# Side-chain changes in a minibinder against an archaeal propionyl-CoA carboxylase

A strand phenylalanine, contacted from two binder helices, stood out in the modelled site on propionyl-CoA carboxylase from Candidatus Bathyarchaeota archaeon. The starting design was a 72-residue helical minibinder.

Target sequence: MPVYNIKVGEKEFKIELKKISEDTFTVKVGDKTHEVKLAKDNLSKNVFSINVNGKEYGIKVEKVSRKAPFTLVVDDIDFKVQLIQPERRVSYAPTMPVGLTLPTQRGKAIAEKVKGAVRAPMTGKIVSVKVNEGDEVKEDQVLCILEAMKMENEISAPKSGKVKEIRVSEGSAVNEGDILLIIE

Starting binder: SNSSKAARALFNFFYGGFEGEPLSEEEAMEDILQIFARAAEQALKRADGNPKAEEAAEVLLIMYGLVKWMSD

Backbone model:
């Protein structure tokens, strides 16, 4: 049974977790034991549902940002979260370092070629592609499935439009930031 | 695996429709863990005399444990 220790502020908590079934866990926090069930239909509509000891809780989040604070809501209580950069920089999202030169391109409008690009959020492997070139897609429509972090990740359309180009197929290995497809 | 369904739902909750700066697997995990840890700290500070904040703190700590488990 996995045991995790967490420091929250100046307090330390021991968390013991046991998986009971596909969506059900026993979680002990300090001396308190909880029966936890994840909802079957946790949709990607900015609400994540969790059942704890028979009571349902909703978790909502604004779009996550490493540069600005955002709000996380548990049931009806707001928490303002500011992420700290991994490199100990506490308050800046610096602009790109100007001193590093890119391999040269002669000042062409390269940004136009990446307009509408849908990129891999992390390194992984494409499990399936749900659309074809020429398809009309809607904002938040699932475009493909990326396996990363020991899980399948749904990659959704950031906007409505027509699929201009698909650069990946099932089984493609991708690096973080790679263009998967382009929507115009 | 069966655990990937729950983990997939949680990950898509934070990173579905990603347009931002690319993240490594480690960076994404650190962000998610930090979100729940920082919210739990705020909830614990507010819990004295506030049962809703106390409940939120427990939920947030439970979520932290679940995310840690998914990363193993």

All structures and binding outcomes here were computed, and none was measured. That phenylalanine, target Phe79, belonged to a largely hydrophobic surface of strands bordered by charged loops. Each step changed the binder and was compared with the running best, initially the starting design.

## 1. Phe14His + Glu55Leu

Phe14, in helix 1, lay against target Val61 and Val64. Glu55, in helix 3, formed a salt bridge with target Lys55 and a hydrogen bond with target Tyr57. Predicted affinity held level. Histidine kept only Val64 and leucine merely grazed Tyr57, suggesting that the lost contacts were dispensable or offset elsewhere.

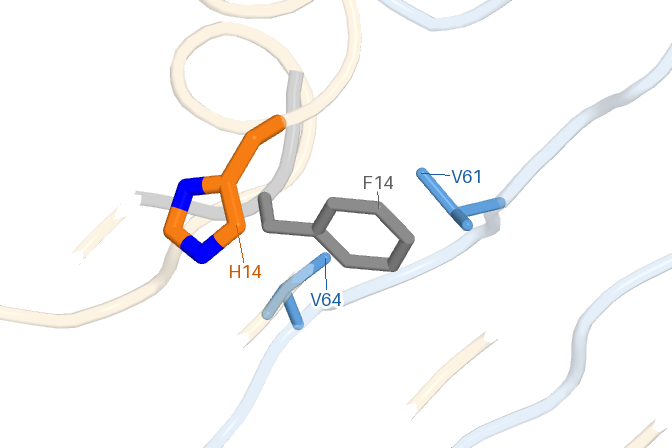
Phe14His beside target Val61 and Val64, with the old side chain gray, the new one orange and target residues blue. These views use one predicted model apiece and draw its polar contacts as dashes; a bond that most other predictions lack is treated as absent in the text.

## 2. Leu10Ile + Glu19Asp

Leu10, in helix 1, rested on target Phe48, while the loop residue Glu19 scarcely reached target Lys63. The pair left predicted affinity essentially unchanged. Isoleucine preserved the Phe48 contact and aspartate formed a salt bridge with Lys63, perhaps worth little in competition with water.

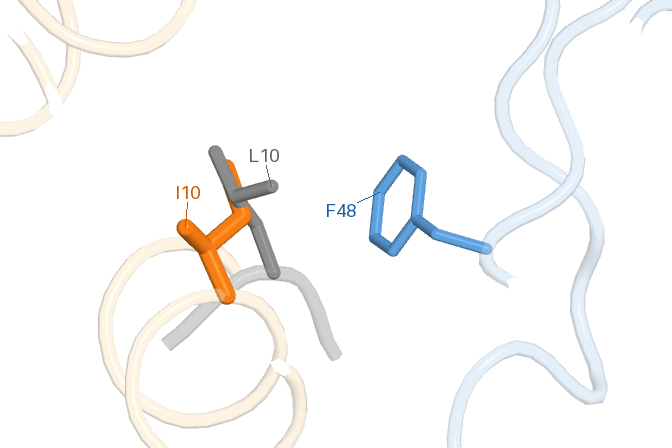
Leu10Ile beside target Phe48.

## 3. Asp31Leu + Trp69Phe

Asp31, in helix 2, paired with target Arg66 and touched target Leu83. Trp69, in helix 3, lay among target Pro2, Tyr4, Leu17, Lys19 and Phe25. Predicted affinity stayed about the same. Phenylalanine kept all those neighbours, and leucine met target Arg66 and Pro86, possibly making up for the lost salt bridge.

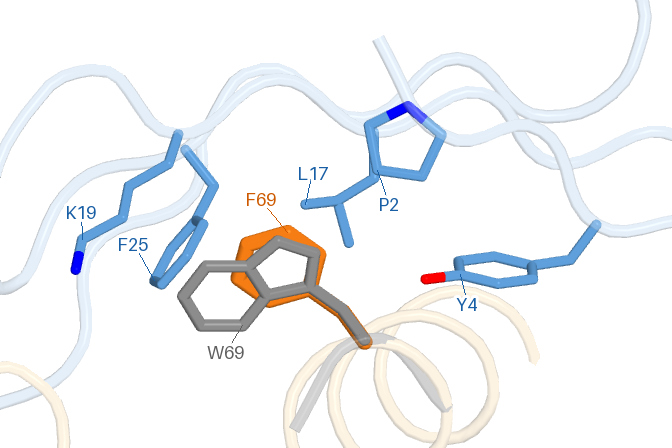
Trp69Phe among target Pro2, Tyr4, Leu17, Lys19 and Phe25.

## 4. Arg38Glu

Arg38, in helix 2, hydrogen-bonded to the backbone of target Gln82 and leaned on target Ile84. Reversing its charge had little effect on predicted affinity. Glutamate also bonded to the Gln82 backbone and touched target Val81, so a positive charge appeared unnecessary.

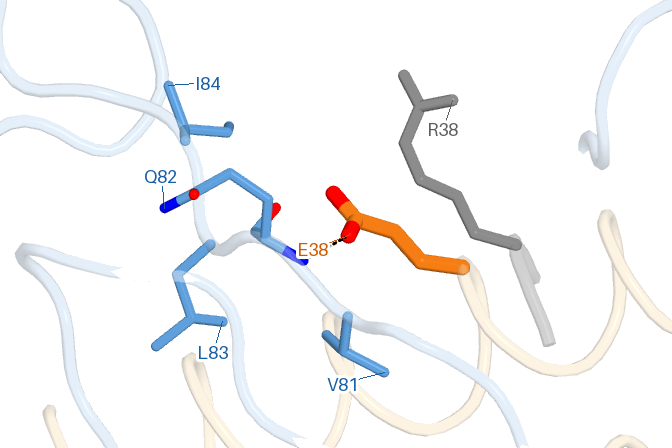
Arg38Glu beside target Val81, Gln82, Leu83 and Ile84.

## 5. Leu10Ala

This change shortened the side chain resting on target Phe48. Predicted affinity remained level. Alanine still reached Phe48 as the binder repositioned, and binder residues 3 to 5 gained hydrogen bonds with target Lys19 and Glu22. These may have balanced the contacts lost with target Val61 and Val64.

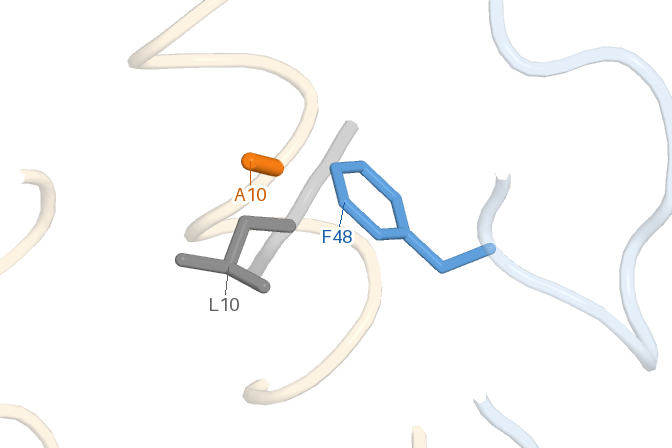
Leu10Ala beside target Phe48.

## 6. Glu27Phe

Glu27, in helix 2, formed a salt bridge with target Arg66. With phenylalanine there, predicted affinity hardly moved. The ring only brushed Arg66, so the bridge was probably expendable, perhaps because binder Asp31 paired with the same arginine.

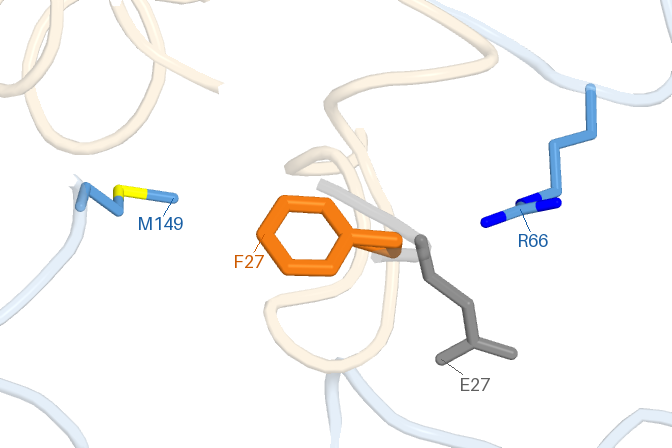
Glu27Phe near target Arg66 and Met149.

## 7. Leu61Tyr

Leu61, in helix 3, contacted target Ile6, Phe13 and Val29. No clear change in predicted affinity followed. Tyrosine exchanged Ile6 for target Val8 and kept the others, suggesting that this hydrophobic patch had room for a ring but no preference for one.

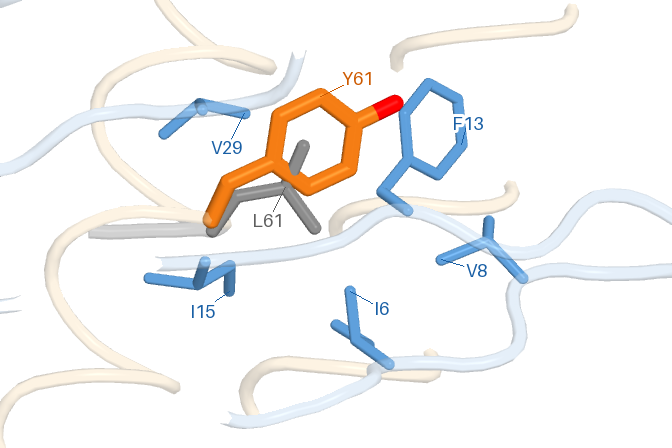
Leu61Tyr among target Ile6, Val8, Phe13, Ile15 and Val29.

## 8. Gly65Ala + Trp69Phe

Gly65, in helix 3, made only glancing contact with target Tyr4, Ile15 and Leu17, near the Trp69 pocket. Predicted affinity was again steady. Alanine reached Ile15, while phenylalanine retained the pocket contacts and hydrogen-bonded to Tyr4 through its backbone. As in step 3, the smaller ring seemed adequate, although it was never tried alone.

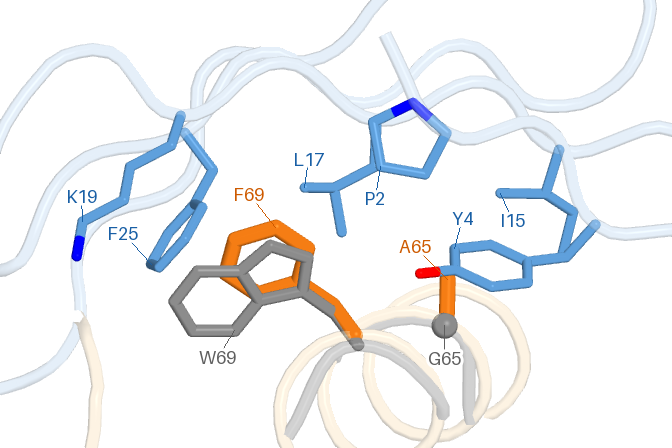
Trp69Phe and Gly65Ala near target Pro2, Tyr4, Ile15, Leu17, Lys19 and Phe25, with the old binder laid onto the new pose.

## 9. Pro22Ile + Arg38Glu

The loop residue Pro22 touched target Glu176, and Arg38 engaged target Gln82 and Ile84. Predicted affinity neither rose nor fell appreciably. Isoleucine found no stable partner and glutamate only skimmed target Val81, Gln82 and Ile84, implying that neither original side chain was critical.

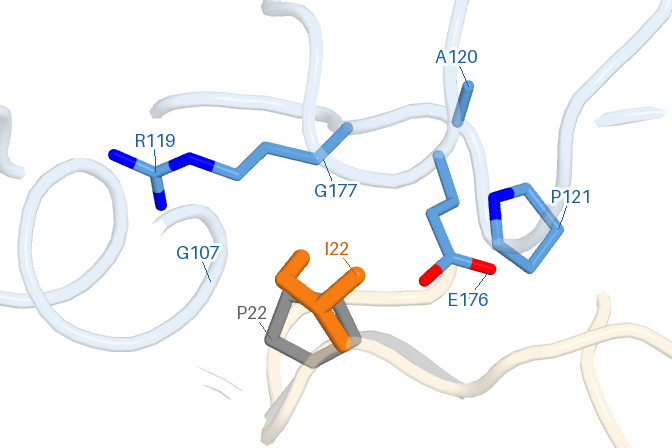
Pro22Ile near target Gly107, Arg119, Ala120, Pro121, Glu176 and Gly177.

## 10. Gly17Lys

Gly17, at the end of helix 1, had no lasting contact with the target. Predicted affinity rose, and this design became the running best. Lysine hydrogen-bonded to the backbone of target Lys45, lay along target Val61 and Lys63, and formed a main-chain hydrogen bond with target Val64.

The binder also shifted, bringing its residues 3 to 5 to target Lys19 and Glu22 while giving up some contacts, including one with target Ile77. Those amino-terminal bonds had appeared without benefit in step 5, so the lysine itself was the likelier cause. Its long aliphatic stem and terminal amine suited loops offering both nonpolar surface and backbone carbonyls.

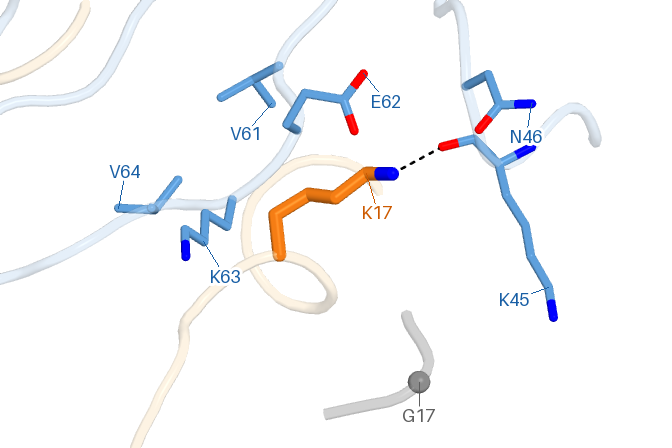
Gly17Lys near target Lys45, Asn46, Val61, Glu62, Lys63 and Val64, with the old binder laid onto the new pose.

## 11. Lys5Glu

Lys5, in helix 1, now hydrogen-bonded through its backbone to target Glu22. Predicted affinity matched that of the running best. Glutamate kept the bond, as expected for an interaction that did not use the side chain.

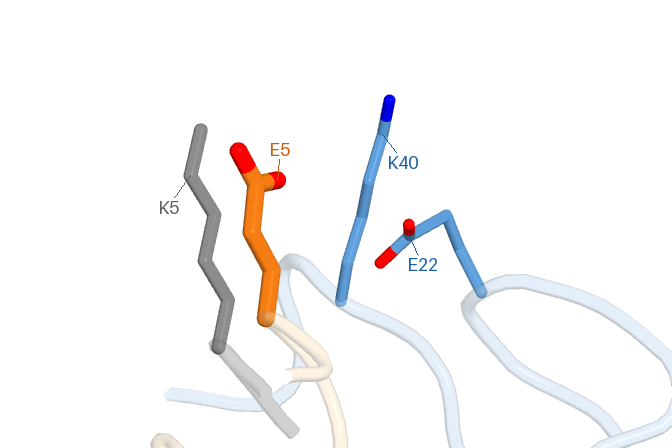
Lys5Glu near target Glu22 and Lys40.

## 12. Arg38Glu

In the Lys17 background, Arg38 rested on target Ile84. The reversal made no real difference to predicted affinity. Glutamate contacted target Val81 and the Gln82 backbone, as in step 4, again suggesting indifference to the sign of the charge.

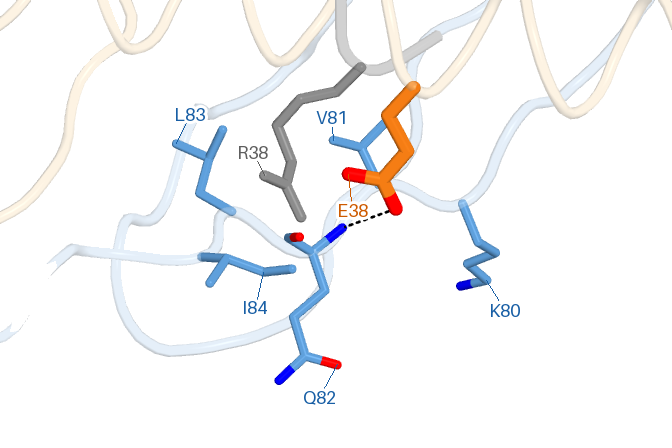
Arg38Glu beside target Lys80, Val81, Gln82, Leu83 and Ile84.

## 13. Glu58Lys

Glu58, in helix 3, lay against target His34 and hydrogen-bonded to it. Predicted affinity stayed where it was. Lysine lost that bond but touched His34 and target Val52, while binder Glu54 lost its salt bridge with target Lys32. Added nonpolar contact may have offset the polar losses.

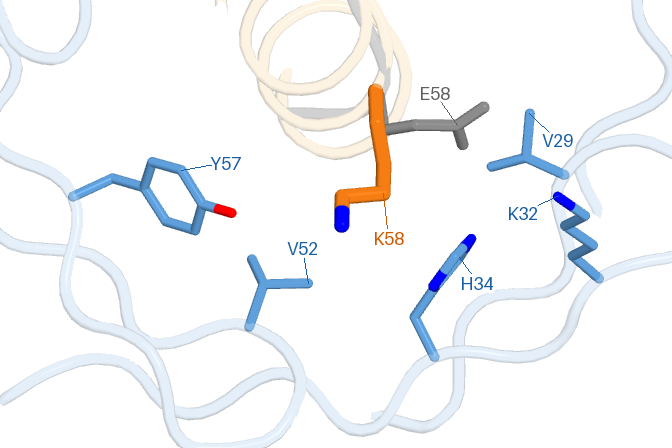
Glu58Lys among target Val29, Lys32, His34, Val52 and Tyr57.

## 14. Ala39Ser

Ala39, in helix 2, sat against target Phe79. Adding a hydroxyl left predicted affinity much as before. Serine kept the contact, probably because it was small enough to fit beside the ring.

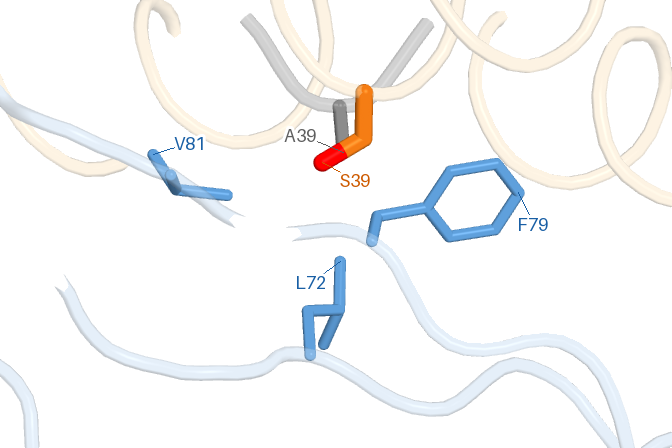
Ala39Ser near target Leu72, Phe79 and Val81.

## 15. Ala37Met

Ala37, in helix 2, was in marginal contact with target Ile6 and Val8. Predicted affinity showed no clear response. Methionine reached Ile6, but this contact apparently added little.

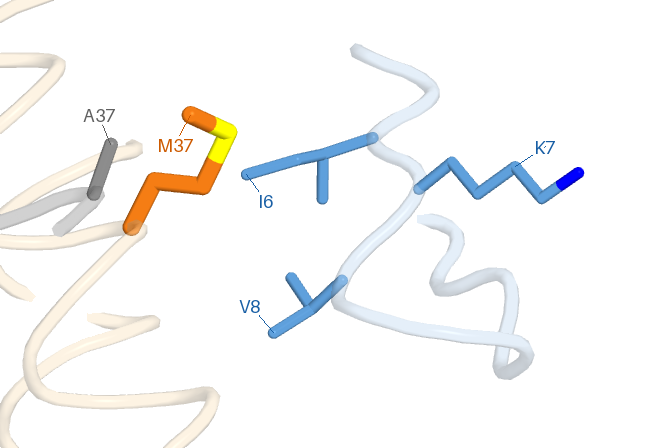
Ala37Met near target Ile6, Lys7 and Val8.

## 16. Glu58His

This change replaced the glutamate bonded to target His34. The result was comparable predicted affinity. Histidine preserved the hydrogen bond and also touched target Lys32. Together with step 13, this suggested that the position accepted varied polar side chains.

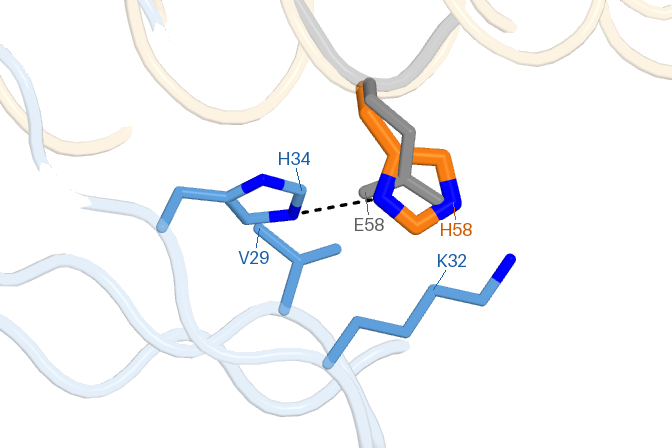
Glu58His near target Val29, Lys32 and His34.

## 17. Ala7Val + Ala37Leu

Ala7, in helix 1, scarcely met target Leu38, and Ala37 only grazed target Ile6 and Val8. Predicted affinity rose, and both changes were carried forward. Valine fitted against target Phe25 and Leu38, whereas leucine remained at the fringe of Ile6 and Val8. Elsewhere, binder Phe13 gained target Ile59, binder Leu66 reached Leu38 and binder Glu58 paired with target Lys32, while binder Leu61 lost Ile6.

Better filling of the hydrophobic patch by valine was a plausible reason, but neither change was tested alone, and leucine could have contributed indirectly.

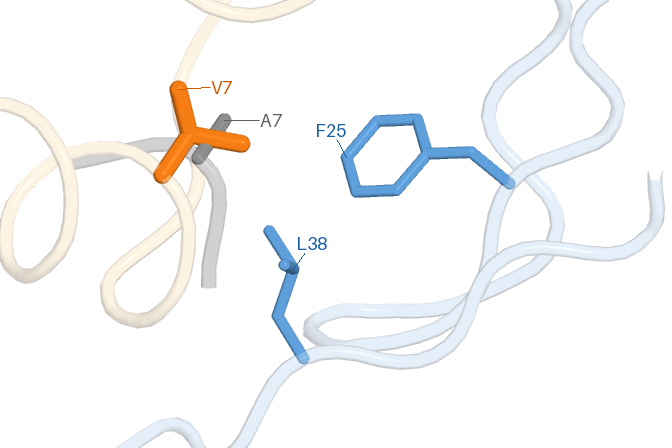
Ala7Val beside target Phe25 and Leu38.

## The final design

The best design overall carried Ala7Val + Gly17Lys + Ala37Leu. Its predicted affinity was far above that of the starting design, and its interface was modelled with confidence.

Final binder: SNSSKAVRALFNFFYGKFEGEPLSEEEAMEDILQIFLRAAEQALKRADGNPKAEEAAEVLLIMYGLVKWMSD

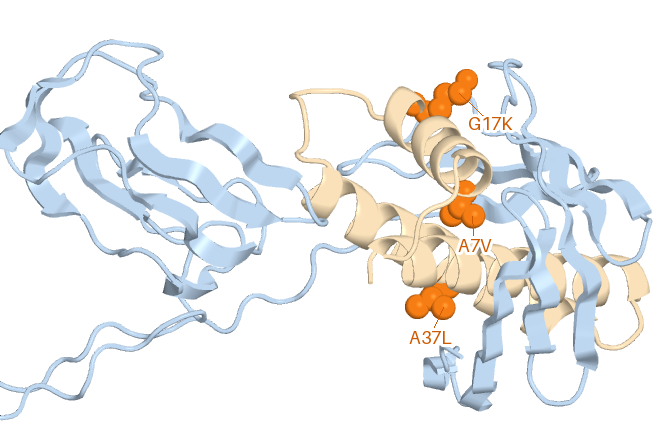
The final complex, with the target pale blue, the binder pale orange and side chains that differ from the start as orange spheres.

## What the predictions favored

The modelled interface rested on hydrophobic binder side chains covering the target's strands. Binder Phe13 and Phe14 covered target Ile59 and Val61, binder Ala39, Ala43, Ala56 and Leu60 surrounded target Phe79, and binder Ile62 and Leu66 met the surface around target Val27 and Phe25. Most of these positions were never varied, so their importance was inferred from contacts. Binder position 69 accepted either aromatic ring tried, position 61 leucine or tyrosine, position 10 aliphatic residues of different sizes, and position 39 alanine or serine.

The predictions favored giving small, underused binder positions a side chain suited to the neighbouring surface: lysine at 17, reaching the target's Lys45 and Val61 to Val64 loops, and valine at 7, facing target Phe25 and Leu38, in combination with leucine at 37.

No step clearly lowered predicted affinity, so the things to avoid were unproductive changes rather than demonstrated penalties. These included charge reversals at binder positions 5, 38 and 58, replacing salt bridges with hydrophobic residues, and adding bulk where the surface was already covered.